Antibody Fv design against cell division protein ZapA from Oceanospirillaceae

Target sequence: MSQDARTVTVKLLDKEYTISCPDGAEAELLASADYLDAKMREIKTSGKIVGLERIAVMAALNMSHELIRSREQSRSSVEMQLRRLGHKIDQSLERMEQPDTPPENLS

Starting Fv, numbered sequentially along each chain (H: marks heavy, L: marks light, and target residues have no prefix): VH: QVQLQQSGAELVRPGTSVKMSCKAAGYTFTDADIGWIKQRPGHGLEWIGDINPAEGITNYNEKFKVKATLTADTSSVTAYMQLSSLTSEDSAIYYCTRNFLRLLFYWGQGTLVTVSA VL: DIVMTQSPSSLAMSVGQKVTLSCKSSQSLTSSSGSNMGLAWYQQKPGQSPKMLVYFTSRRASGVPDRFIGSGSGTDFTLTISSVQAEDLADYFCQQTYSSPLTFGAGTKLELK

Folding the sequences together gives this model.
């Protein structure tokens, strides 16, 4: 077999898989495998799901859910920051537009 | 082999700006975020922010949001950080990193910035 | 922001001794499911950039000697060097990877007698 492609070996629930690896991605691929393995072991230890394939599918679903939630939280945080800024601007404009009332009447 | 080659040391005056570079090699530049880390003696390591070179999306530590500006140029395979309104507290070594899941597997050699009157 | 506190700030050891470095977080880094992957350790030798030793609390990075052992959960984490070698002279930093902003401990300086 020629050396045309770089590969790495990963372990998932103690089974080895040889996977092709893009240049410069070895560390991340190994970390990804370790992350997946940890999630699969949590599911296996729970005892609710039996079989490697079912455990892998559940791990993938859980990771997909985490990803979707992470994207929603990031978007929501930005929206809240923009809303807070808009609110402060509106408050400042309202104080400046009040006739015969000083900008800081309550001070 | 993944390499992050940073620009050389900078000696600058207070109130000015500096722009440093981080040239990437050994991987597809748009496949990973580039992070930036500040190191001062006695202050440890501080995360400044990161940039996604594919989309130009940046995330900043709130402490650095006014101080630092992160950019990336995919045609030159280079990330940049500009620091504005320099003070003596900005004197530090600045590292670029290639980030994955908030893990800093690869580090540049660092750029020393010295702010001196 | 999650504050990371390392102790001791410095430590002098002889070759062959076991050393344990402490890192404590102001918040738990353990998920509700018991996932314990929120901590990394870096080594920085004099004049060099930091180098990852351990990620996901206990996973050694490629090429890191077996004497480096990461452990811990919740808010309490350790890096153990089971038999210190001369080349282990360095600063050691912990980093939480649990939430933004990323934060680091102030470091532990390991000196050899």

All structures and binding effects here are computed and would need confirming by experiment.

Mutant 1. With L:S35->K and L:M37->Y in CDR-L1, the binder is a weaker predicted hit than the starting design. Originally L:S35 makes a backbone hydrogen bond to E42, and L:M37 rests against Y35 and A38. The mutant has no reliable pose, so crowding by the larger side chains is only a guess.

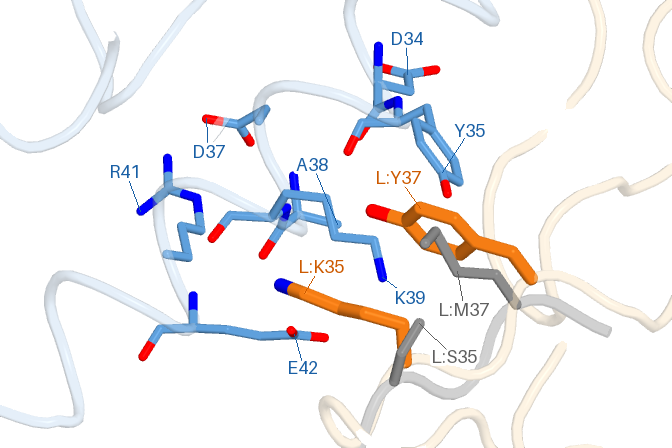
L:M37->Y and L:S35->K are shown near Y35, A38 and E42, with old side chains gray, new ones orange and target residues blue. Each close-up shows one of several predicted models, with close polar atoms joined by dashes; some don't hold up in repeat predictions, and the text doesn't count them.

Mutant 2. All told, the H:Y27->T, H:F105->H, L:Y55->F variant is predicted to bind more weakly. H:Y27 only grazes D23 and G24, but H:F105 covers A27 and A31, a nonpolar patch that may suit histidine poorly. Framework residue L:Y55 lies against A31 and D34 and hydrogen-bonds to D34, which phenylalanine's side chain cannot do. The new pose is too uncertain to interpret.

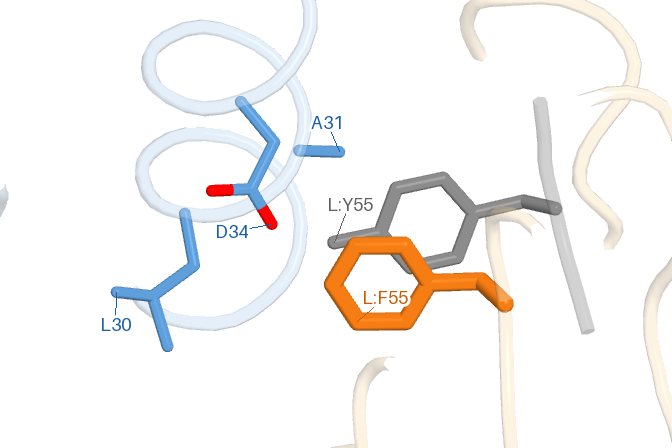
L:Y55->F is shown with L30, A31 and D34.

Mutant 3. Grafting H:F100->H, H:L101->M and H:F105->L onto CDR-H3 improves the modelled grip, and this becomes the current lead. Where phenylalanine simply packs against E28 and A31, H:H100 touches E28 and hydrogen-bonds to its backbone and to S32. H:M101 reaches Y35, whereas the leucine has no steady partner. H:L105 keeps A27 and trades A31 for E28. The pose shifts: H:Y27 settles on G24, L:S35 bonds to K39, L:F56 leaves A31, and L:R59 nears the like-charged R41. The added polar bonds plausibly help, though no substitution is tested alone.

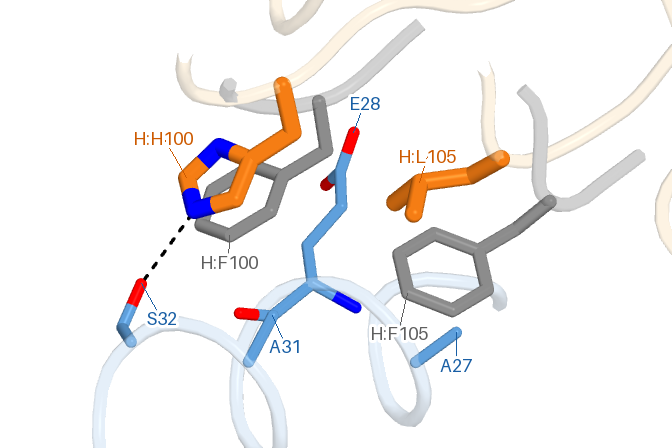
H:F100->H and H:F105->L are shown with A27, E28, A31 and S32.

Mutant 4. The H:N59->F, L:Y55->F, L:F56->Y mutant should bind far less avidly than the current lead. H:N59 has no stable contact to lose. The light-chain substitutions remove the hydroxyl that can bond to D34 and add one to the neighbouring ring, which sits on D34 and Y35. No dependable pose emerges, but the two hydroxyl positions may not be interchangeable.

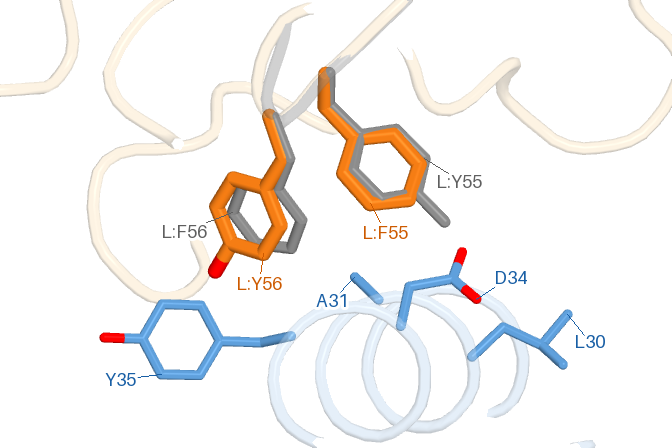
L:Y55->F and L:F56->Y are overlaid on the earlier pose beside A31, D34 and Y35.

Mutant 5. According to the prediction, the H:Y27->D, H:N59->R, H:N99->V, H:L105->I variant binds worse than the current lead. It removes the ring on G24 and changes the branching of the side chain against A27 and E28, while the two asparagines have little or no contact. With no trustworthy pose, the cause stays open.

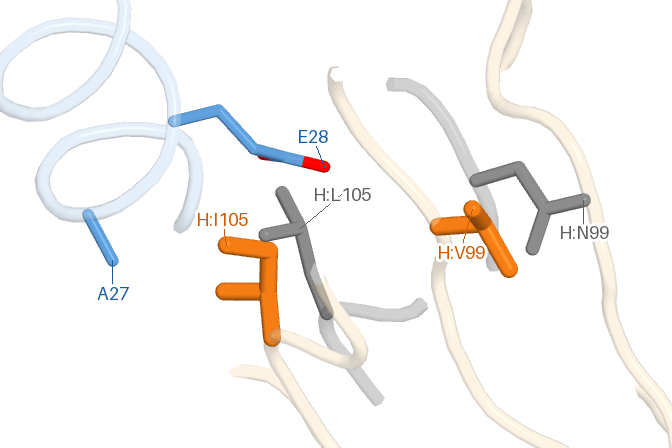
H:L105->I and H:N99->V are shown with A27 and E28.

Mutant 6. The binder with L:T30->L and L:M37->L is a stronger predicted hit and becomes the current lead. Neither residue at L:30 holds a target contact, and L:L37 meets Y35 and A38 just as methionine does. The contacts do not explain the gain, although the less flexible leucine may cost less to fix in place.

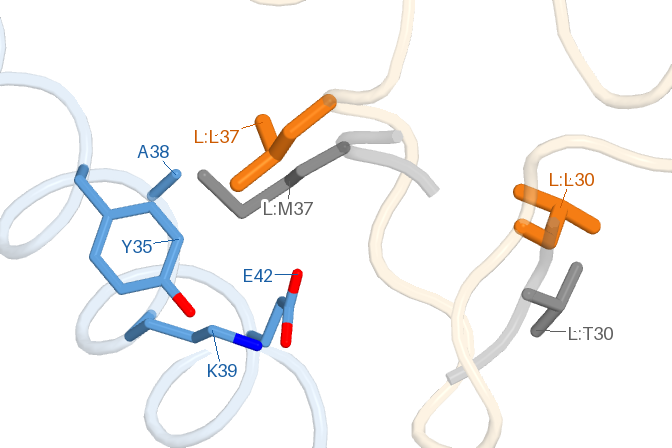
L:M37->L and L:T30->L are shown with Y35, A38, K39 and E42.

Mutant 7. Overall, the L:S35->R, L:L37->T, L:F56->H, L:R59->P variant is expected to bind much more weakly, and its pose is unresolved. In the current lead, L:S35 hydrogen-bonds to K39 and E42, L:L37 and L:F56 flank Y35, and L:R59 forms salt bridges with D34 and D37. Arginine could repel K39, threonine and histidine offer less hydrophobic surface, and proline cannot pair with either aspartate.

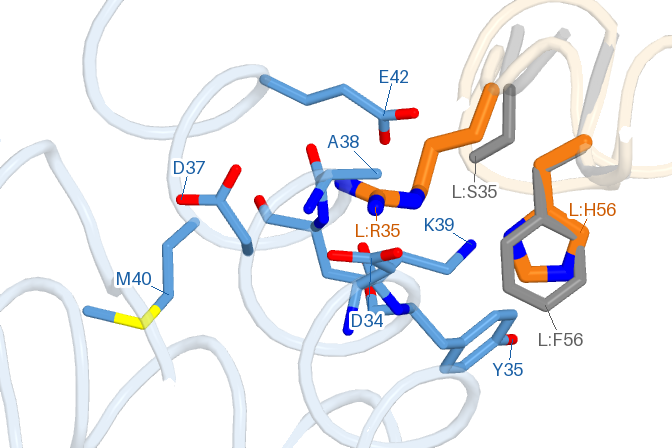
L:F56->H and L:S35->R are overlaid on the earlier pose near D34, Y35, K39 and E42.

Mutant 8. Introducing H:R98->S, L:S31->R and L:R59->F greatly loosens the predicted grip. H:R98 normally bonds to the G24 backbone and forms a salt bridge with E28, while L:R59 pairs with D34 and D37. Both charges go, and a new positive one appears where L:S31 brushes K39. Poor charge matching is a likely explanation, though there is no credible pose to check.

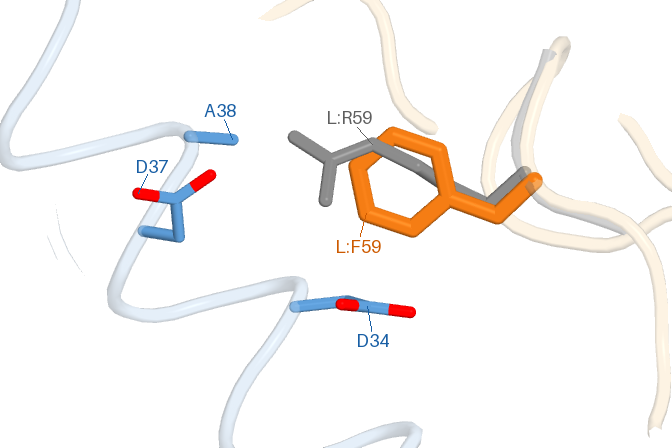
L:R59->F is overlaid on the earlier pose with D34, D37 and A38.

Mutant 9. The H:Y27->N, H:R98->H mutant should bind far less avidly than the current lead. Asparagine offers less surface to G24 than tyrosine. Histidine, shorter than arginine and mostly neutral, is probably unable to hold both E28 and the G24 backbone. The model cannot place this mutant with confidence.

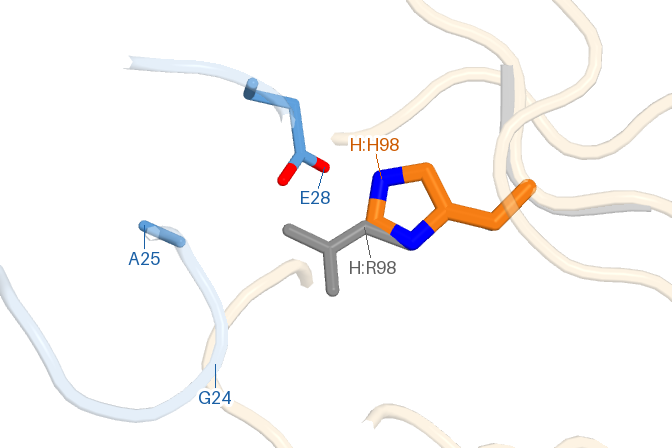
H:R98->H is overlaid on the earlier pose with G24, A25 and E28.

Mutant 10. The prediction has the H:G26->Y, L:F56->I variant binding worse than the current lead. Glycine skims D23 and G24, but tyrosine finds no lasting contact. L:I56 keeps D34 and loses Y35, as the pose shifts and H:M101 picks up S32. The lost ring-to-ring contact with Y35 may contribute.

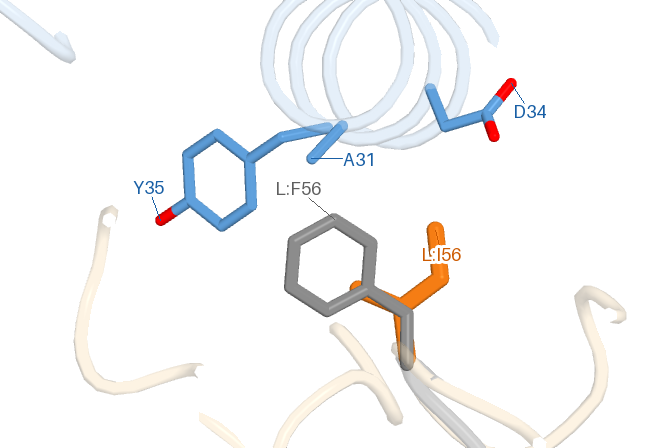
L:F56->I is shown with A31, D34 and Y35.

Mutant 11. With H:D31->K, H:A32->S, H:R102->K and L:S31->D, the binder is a stronger predicted hit, and all four carry forward. L:D31 turns a glancing contact with K39 into a salt bridge, despite the nearby negative E66, and L:S33 also bonds to K39. H:S32 hydrogen-bonds to E28, which alanine only brushes. H:K31 just reaches E28, unlike the aspartate, and H:102 remains without a partner. Better polar matching at K39 and E28 probably helps, but the credit cannot be divided.

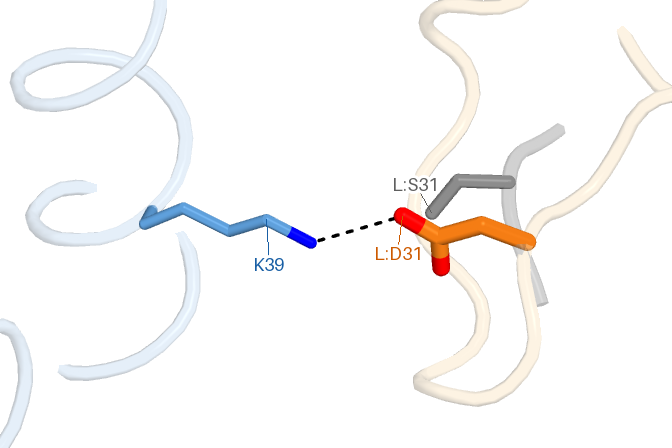
L:S31->D is shown with K39.

Mutant 12. On balance, the H:Y27->D, H:I57->Y variant is predicted to bind more weakly. H:57 makes no steady contact either way. H:D27 gives up the packing on G24 and only grazes D23, another acid. L:D31 is no longer close to E66, but that apparently does not compensate. The lost tyrosine contact is the likelier cause.

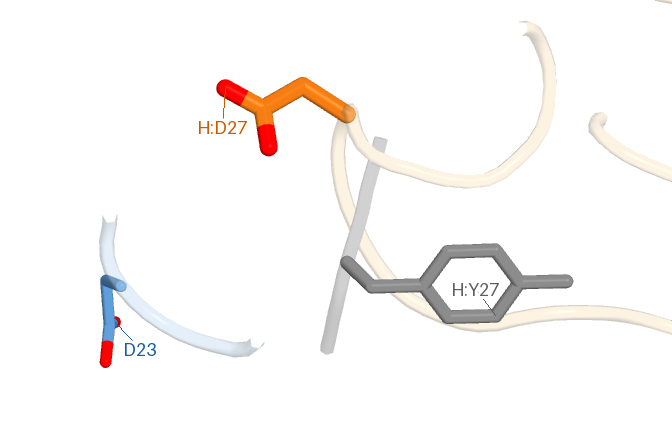
H:Y27->D is shown near D23, with the earlier binder overlaid on the new pose.

Mutant 13. Adding H:G26->R, H:T58->S and L:R59->T to the current lead loosens its modelled grip. L:T59 still touches D34 but loses the salt bridges to D34 and D37, which seem to be worth more than escaping R41. H:R26 loses glycine's faint contacts, H:V2 comes off G24, and H:58 stays out of the interface.

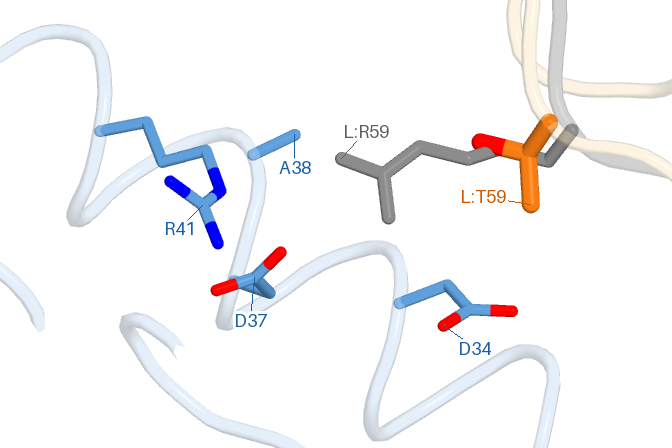
L:R59->T is shown with D34, D37, A38 and R41.

Mutant 14. The H:N99->R, L:Y55->E, L:F56->L mutant should bind much less avidly than the current lead. L:E55 loses A31 and the hydrogen bond to D34, and sets a negative charge against that aspartate, probably at a cost. L:L56 retains D34 and Y35 but not A31, which phenylalanine again reaches in the current lead. H:R99 loses a marginal contact with E28. Extra packing by L:R59 on D37 and A38 does not rescue the design.

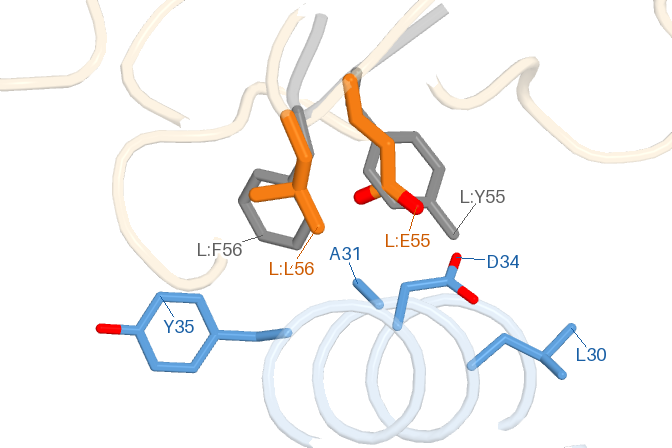
L:Y55->E and L:F56->L are shown with A31, D34 and Y35.

Mutant 15. By prediction, the H:I57->T, L:S32->A variant binds about as well as the current lead, which is retained. H:57 again has no steady partner. Alanine reduces the hydrogen bond between L:S32 and R69 to a light touch, suggesting that this bond matters little.

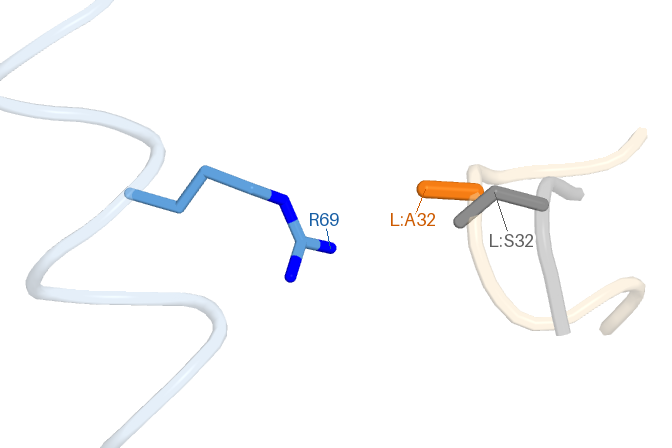
L:S32->A is shown with R69.

Mutant 16. The binder with H:Y106->F, L:A61->H and L:Y98->L is a stronger predicted hit and becomes the current lead. H:F106 packs on A27 as tyrosine does, so the hydroxyl appears dispensable. L:H61 just reaches A27, where alanine has no regular contact, and L:98 engages nothing before or after. These small changes do not clearly account for the gain.

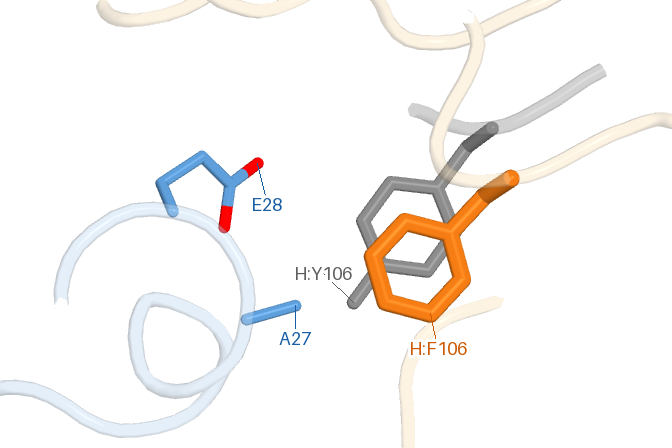
H:Y106->F is shown with A27 and E28.

The best design is mutant 16, which also carries the substitutions of mutants 3, 6 and 11. It has a confidently modelled interface and is predicted to bind far better than the starting Fv.

Final sequence: VH: QVQLQQSGAELVRPGTSVKMSCKAAGYTFTKSDIGWIKQRPGHGLEWIGDINPAEGITNYNEKFKVKATLTADTSSVTAYMQLSSLTSEDSAIYYCTRNHMKLLLFWGQGTLVTVSA VL: DIVMTQSPSSLAMSVGQKVTLSCKSSQSLLDSSGSNLGLAWYQQKPGQSPKMLVYFTSRRHSGVPDRFIGSGSGTDFTLTISSVQAEDLADYFCQQTLSSPLTFGAGTKLELK

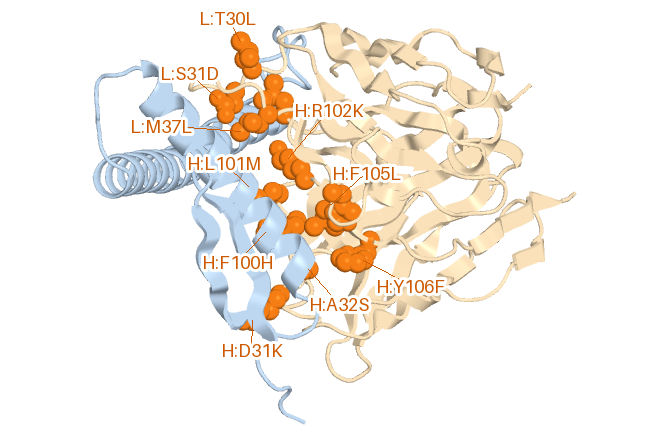
The final complex shows the target in pale blue, the binder in pale orange and side chains that differ from the start as orange spheres.

The predictions favor a binder that follows the helix from A27 to E42, pairing its charges and covering the nonpolar surface between them. That means arginine at H:98 for E28 and the G24 backbone, arginine at L:59 for D34 and D37, and aspartate at L:31 for K39. Hydrogen bonds come from histidine at H:100 (E28, S32), tyrosine at L:55 (D34), and small serines at L:33 (K39) and L:35 (K39, E42). For packing, the models favor H:V2 and H:Y27 on G24, H:L105 and H:F106 on A27, and H:M101, L:L37 and L:F56 around Y35.

The predictions argue against removing either interface arginine, placing positive charge near K39 or negative charge against D34, enlarging H:G26, and replacing H:Y27, L:Y55 or L:F56, even with similar residues. Every mutant combines substitutions, so these single-position preferences remain inferences.